User: How can a small helical binder grip a surface that mixes aromatic rings, charged side chains and polar loops? The target is a VOC domain-containing protein.

Target sequence: MEKLPMFQNLHHICIVVRDIEKAVDYYESIGVGPWTDFPPMEAYELDGYDRPAFLKMRYKFANIDNAQLQLCQPGDGDTPQRRFLETRGEGVFHLGFAVESCDKAEEQAASAGLDVLARGRLDDRSGFTYFKTVNEGAGVTLEVRAPSTKAAQGIKS

Starting minibinder sequence: SEIERTVQEMYDRYIEEANEIYADYGFTEEDLKNPALRNPAMELMQDLFDAKFLFRVEVRDFLRSQ

Backbone model:
């Protein structure tokens, strides 16, 4: 099996929780924060998600010096996050790695036999990909992400 | 030194990029200290974090190549 190159630039850690407000209160009480809401992106074309279930998820992030922490409270419905919560409890669900192209990362992963769990894409192919690493990876999903160039350019206008 | 100059150039580019991001969104650094503006500034905060993240990766890779 070839060594994959895309898991080098750790960008964020996502923790799945049952009650996101309680998690925020705890983390703030010990100095982790502040936390900012960020909703699921409605514009994603999704694979591996039930779309209503994806949109019901609640997210918050806290930017620490060299990494981003995320909290996710899944809603009702079938998502990888809900399945994680129901089978493994609260905990670190995924590690996100920055890449230039999620599609290229998927091609490289496929050549090494690493299957895709789920993905989201904007029209410019930016977005994220989750890989099927849970069973051999001690419950952790590995993700790659690439930010939107169109969104960045649109914001600059 | 040459290494110091190169890292300073990377830092200067990062600062310039951060300033452009603030200007594009119309927020100031002081605005981010106001909790009431945190959620409205969500996209700005994400772009600033990504810019800082990429700067750190660039410096790391440069130093490793020395």

Advisor: It has to cover nonpolar surface while supplying partners for the polar groups it takes away from water. In the starting design, binder helix 4 lies across the target's strands and loops, and helix 3 meets the target loop from P34 to D37. Every structure and outcome here comes from computational prediction, with nothing measured in a lab. Each trial is compared with the incumbent, the best design so far.

User: What does K52H do in binder helix 4?

Advisor: Predicted binding is greatly reduced. K52 forms a salt bridge with target D65 and hydrogen-bonds to its backbone. Histidine is shorter and mostly uncharged, so it may be a poor stand-in, but this variant cannot be placed reliably on the target.

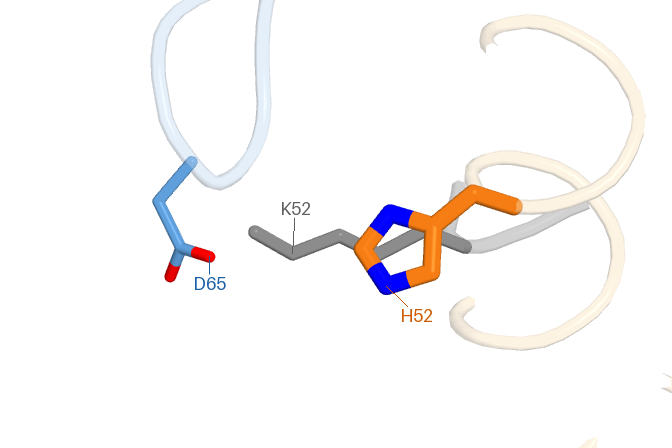
K52H beside target D65, with the old side chain gray, the new one orange and target residues blue. Here and below, any dashes link polar atoms that lie close in one sampled model; the description keeps to bonds found in a majority of the models.

User: And K52I?

Advisor: It too is predicted to be strongly deleterious, again without a dependable pose. Isoleucine's side chain offers target D65 neither charge nor a hydrogen bond, which may contribute.

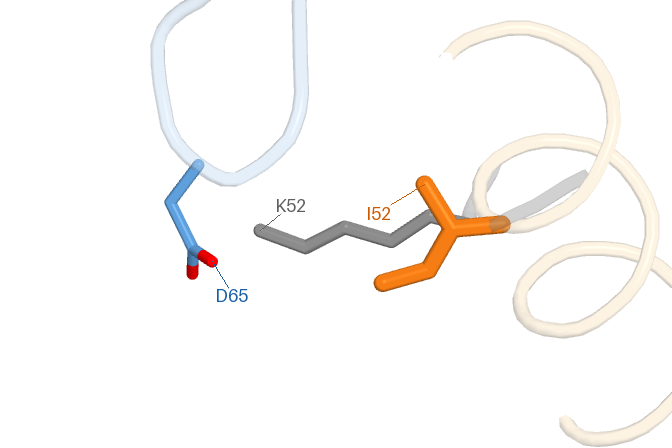
K52I beside target D65.

User: What about M42V, earlier in that helix?

Advisor: Predicted affinity falls. M42 rests against target T36, F38 and F61, whereas valine reaches only F38. The binder shifts, its R38 leaves target P34 and T36, and its N39 loses a hydrogen bond to the target D37 backbone. Valine's branching near the backbone may suit this helical position poorly.

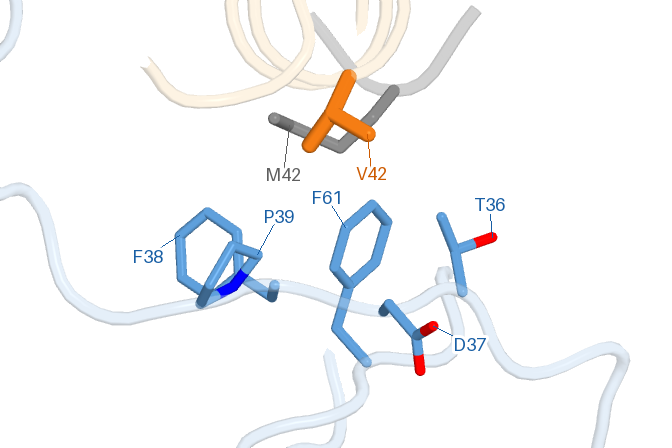
M42V with target T36, D37, F38, P39 and F61.

User: How does D50I fare in helix 4?

Advisor: Predicted binding is sharply reduced. D50 hydrogen-bonds to target H11 and pairs with the positive charge of R145. Isoleucine can do neither, which plausibly explains why no convincing complex emerges. The starting design remains the incumbent.

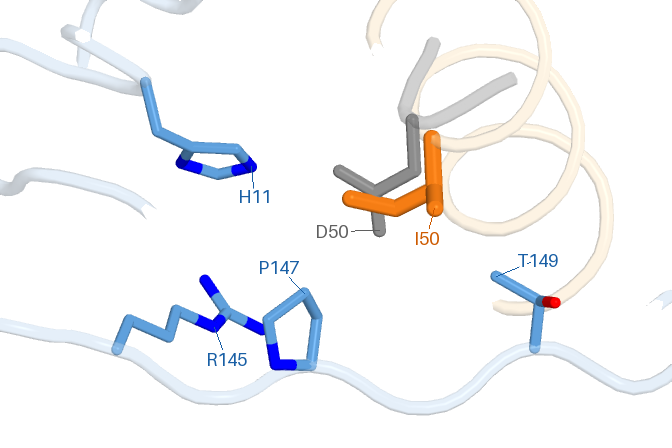
D50I with target H11, R145, P147 and T149.

User: What happens with E17T in helix 1?

Advisor: Predicted binding is improved, and E17T is carried forward. E17 has no consistent partner, but threonine sits against target Q153 and hydrogen-bonds to the G154 backbone. Its binder neighbours join in: R13 bonds to that same backbone, E20 bonds to target Q153, and I21 meets target K150. The shorter, neutral side chain may let the target's C-terminal segment settle along helix 1. Meanwhile, binder M42 leaves target T36 and F61, and binder K52 loses its bond to the target D65 backbone.

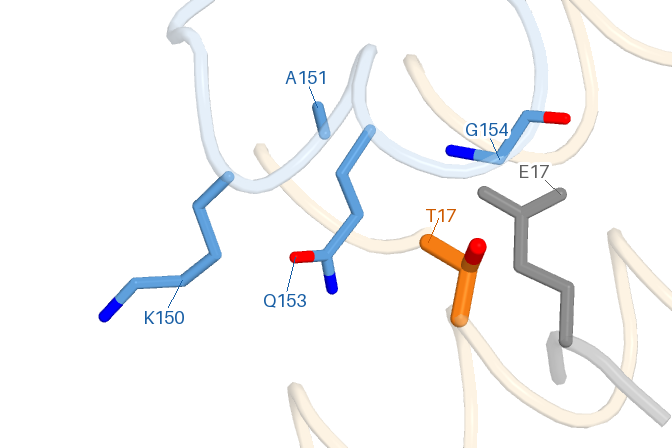
E17T with target K150, A151, Q153 and G154.

User: And D47F, back in helix 4?

Advisor: Predicted affinity falls steeply. D47 hydrogen-bonds to target S148, which a phenyl ring cannot do. The ring may also crowd that loop, though the pose is too uncertain to tell.

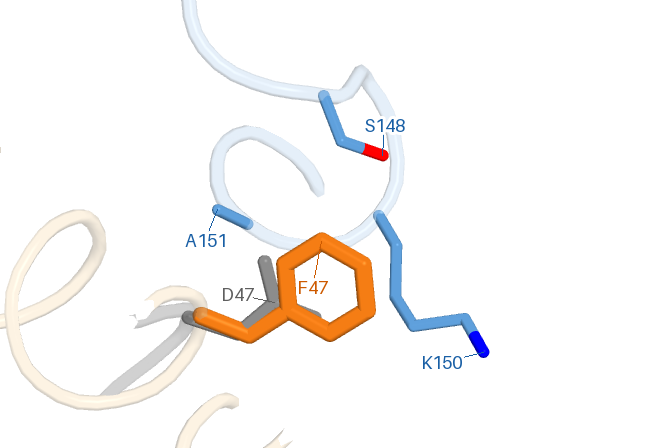
D47F with target S148, K150 and A151.

User: What does the neighbouring substitution Q46M do?

Advisor: It is predicted to be neutral, so Q46 stays. Glutamine touches target P39 and F61 and hydrogen-bonds to Q68. Methionine instead lies against F38, F61 and Q68, while binder E43 loses touch with target P39. Nonpolar packing may roughly repay the missing hydrogen bond.

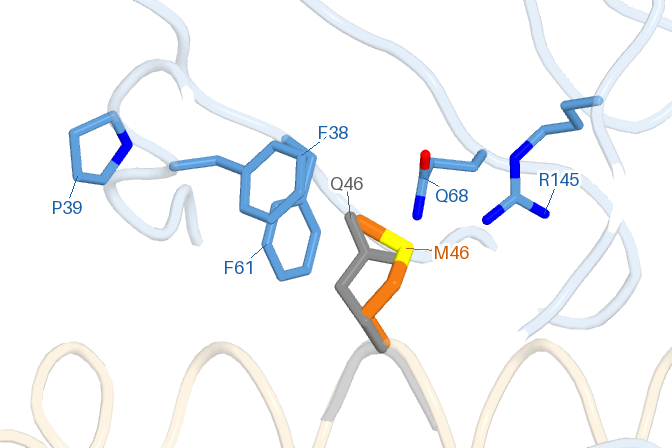
Q46M with target F38, P39, F61, Q68 and R145.

User: What if binder K52 is trimmed, as in K52A?

Advisor: Predicted binding is greatly reduced. The salt bridge to target D65 disappears, and alanine finds no lasting partner. Farther away, binder N39 lets go of target D37, although binder M42 regains target T36. Together with the histidine and isoleucine trials, this suggests that lysine helps seat the binder as a whole.

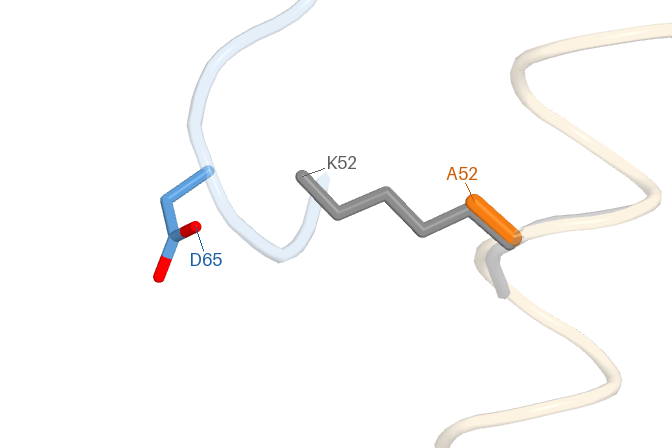
K52A beside target D65.

User: How about F49L, in the middle of helix 4?

Advisor: This substitution is predicted to be strongly deleterious. The F49 ring nestles among target H11, N63, N66, A67 and Q68, while leucine touches only F61. Binder R38 and N39 also lose contacts. Hydrophobicity alone seems insufficient where a broad, flat ring fits.

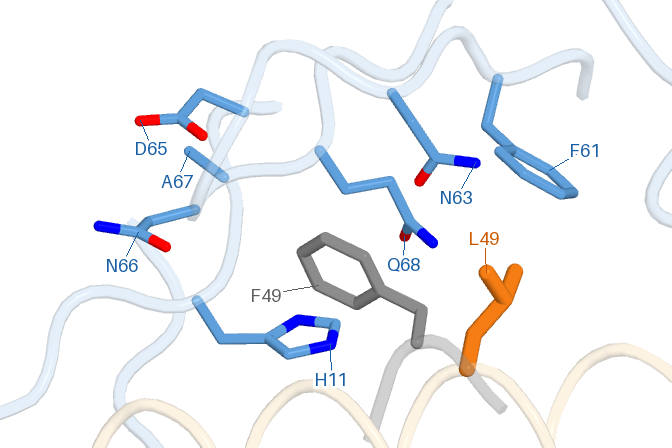
F49L with target H11, F61, N63, D65, N66, A67 and Q68.

User: And A51M, on the same helix?

Advisor: Predicted affinity falls. Alanine only grazes target A151, and methionine merely brushes A151 and I155. Binder T17 loses its hold on target Q153 and G154, and binder E20 its bond to Q153, so the extra bulk may push that segment away from helix 1.

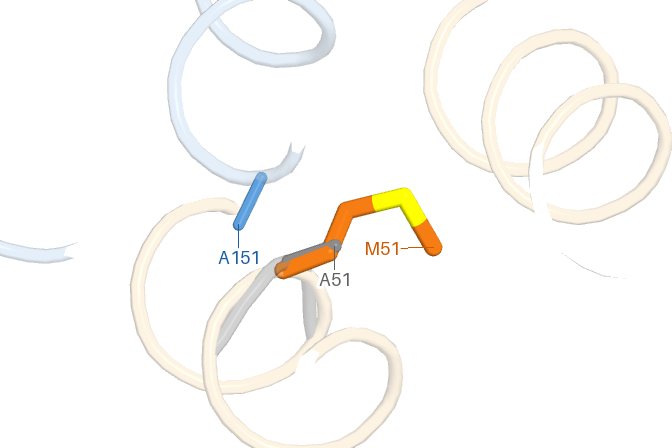
A51M beside target A151.

User: What does R38M do in helix 3?

Advisor: Predicted binding is severely reduced. Arginine lies along target P34 and T36, but methionine makes no persistent contact, and binder N39 separates from target D37. Arginine's reach may help hold helix 3 against this loop, even without a salt bridge to the target.

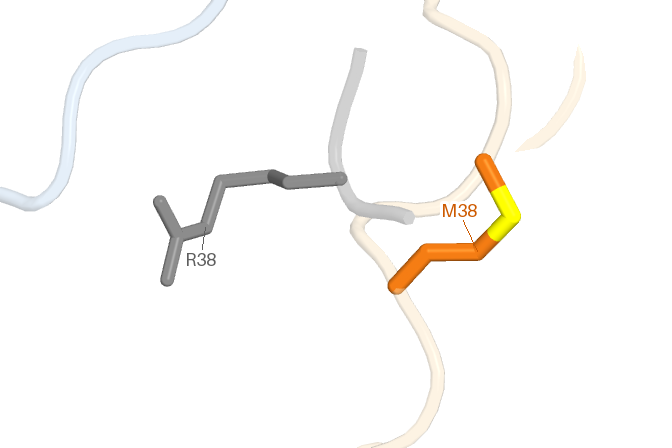
R38M, with the old binder laid onto the new pose and no target residue near enough to draw.

User: And N39D next door?

Advisor: Predicted binding is essentially unchanged, and N39 stays. Aspartate keeps asparagine's packing and backbone hydrogen bond with target D37, but trades the side-chain bond for a close approach of negative charges. Binder E43 leaves target P39, and binder K52 loses its salt bridge to target D65. That bridge alone therefore seems unlikely to explain the sensitivity of position 52.

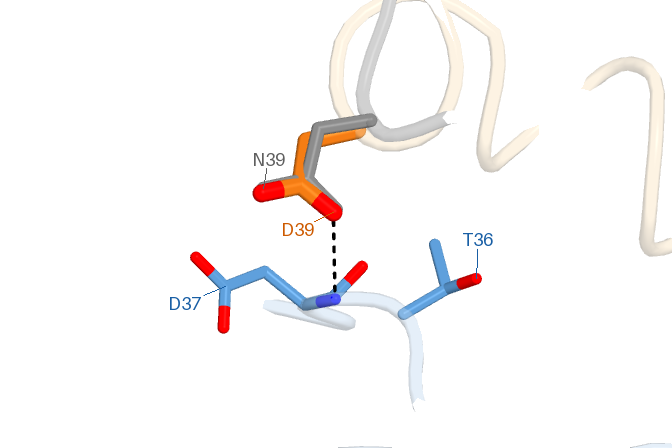
N39D with target T36 and D37.

User: What about M42S in helix 4?

Advisor: Predicted affinity rises greatly, and M42S joins E17T in the incumbent. By this stage M42 touches only target P39, as does serine, and binder D47 gains contact with target A151. These contacts do not explain so large an effect. A small, unbranched side chain may ease the fit, but valine's trial lacks E17T, so the two substitutions are not directly comparable.

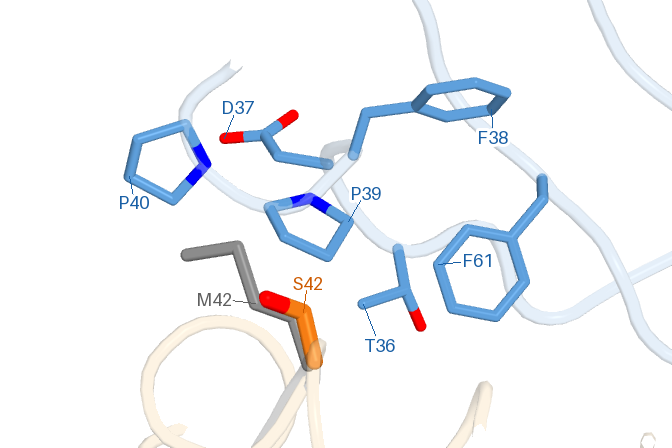
M42S with target T36, D37, F38, P39, P40 and F61.

User: How does F53Q fare, farther along that helix?

Advisor: It is predicted to be highly deleterious. F53 covers target N9, L10, H11 and A98, whereas glutamine hydrogen-bonds to the N66 backbone instead. Binder R13, T17 and F49 also lose some packing. A new polar bond apparently cannot replace the surface that the ring buries.

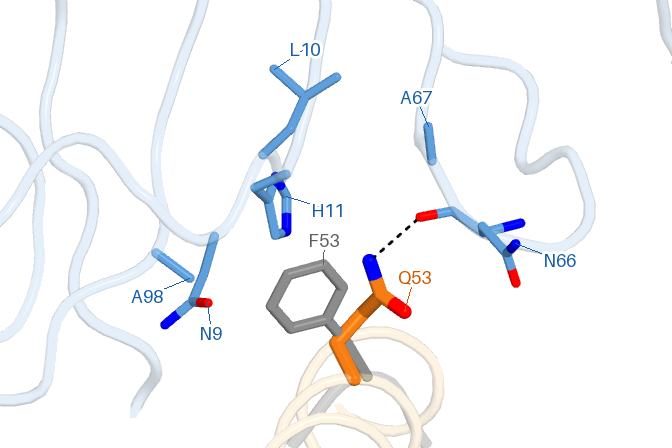
F53Q with target N9, L10, H11, N66, A67 and A98.

User: What does D50L do?

Advisor: Predicted affinity falls sharply, and no trustworthy pose results. In the incumbent, D50 touches target P147 besides bonding to H11 and R145. Leucine has a similar branched shape but no carboxylate, so, as with isoleucine, the missing polar chemistry is the likely cause.

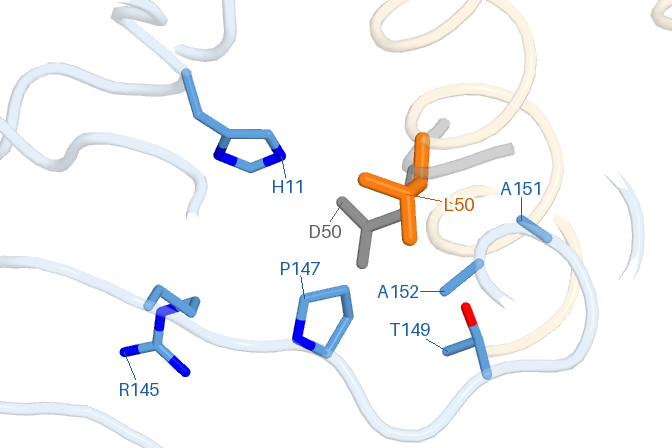
D50L with target H11, R145, P147, T149, A151 and A152.

User: And I21L in helix 1?

Advisor: It is predicted to be beneficial and enters the incumbent. Both side chains lean on target K150. Binder D24 loses its packing and salt bridge with K150, and binder R56 its packing against target D65, so the contacts leave the gain unexplained. Leucine's greater preference for helices is one possibility.

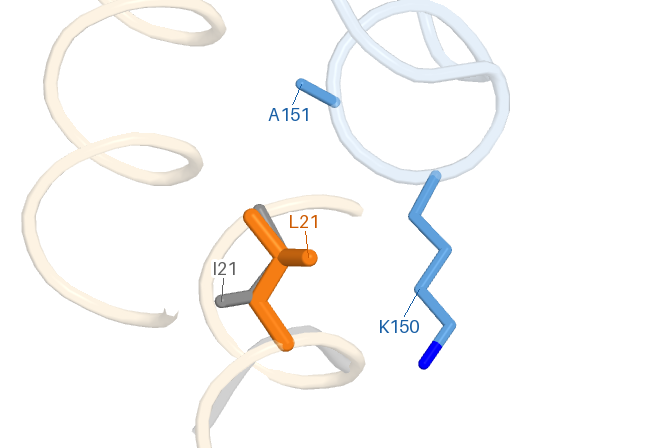
I21L with target K150 and A151.

User: What happens with D50E?

Advisor: Predicted binding is reduced. Glutamate keeps aspartate's interactions with target H11, R145 and P147 and also reaches A151, while binder D47 gains target T149. However, binder R13 and T17 lose their bonds to the target G154 backbone, and T17 leaves Q153. Keeping the charge probably makes this milder than isoleucine or leucine, but the added length may disturb the target's C-terminal segment.

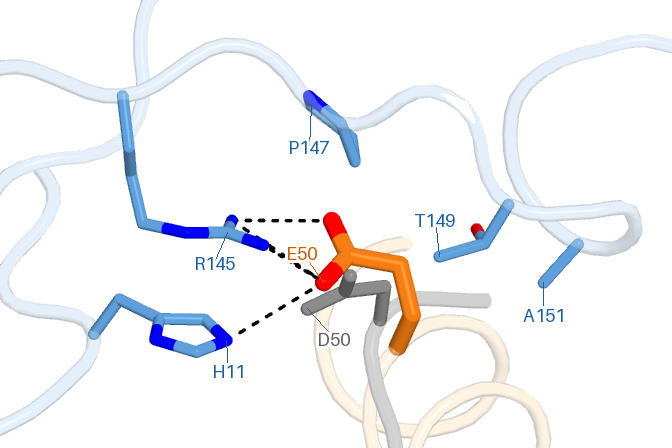
D50E with target H11, R145, P147, T149 and A151.

User: And R5E, near the start of helix 1?

Advisor: The charge reversal is predicted to be neutral, and R5 stays. Neither side chain engages the target consistently, which probably explains the tolerance.

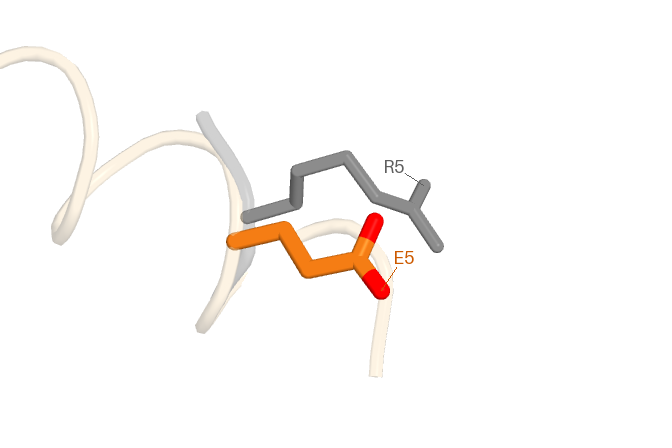
R5E, with no target residue near enough to draw.

User: Which design comes out best overall?

Advisor: The one carrying E17T, I21L and M42S, whose predicted binding is greatly improved over the start.

Its sequence is: SEIERTVQEMYDRYIETANELYADYGFTEEDLKNPALRNPASELMQDLFDAKFLFRVEVRDFLRSQ

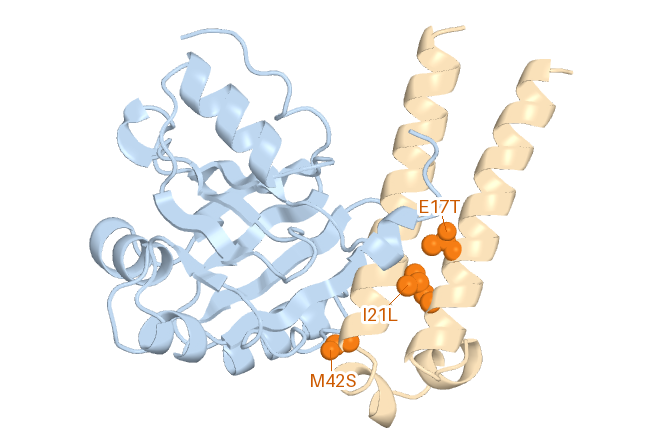
The whole final complex, with the target pale blue, the binder pale orange and the side chains from E17T, I21L and M42S as orange spheres.

User: So what does this target want from a binder?

Advisor: The predictions favor a helix 4 that presents aromatic rings at binder positions 49 and 53 to the surface around target H11. They favor aspartate at 50 for target H11 and R145, and at 47 for target S148. Binder R38 is preferred against target P34 and T36. So is lysine at 52, although it has no steady target contact in the final design.

Along helix 1, the predictions favor threonine at 17 beside target Q153 and G154, and leucine at 21 against target K150. Serine is preferred at binder position 42, near target P39, at least with T17 present. Positions 5, 39 and 46 tolerate the substitutions tried.

The changes to avoid, by these predictions, are replacing either ring, K52 or R38, putting hydrophobic side chains at 47 or 50, and placing valine at 42. Extra length at 50 or 51 is also disfavored, apparently because it costs helix 1 contacts with the target's C-terminal segment.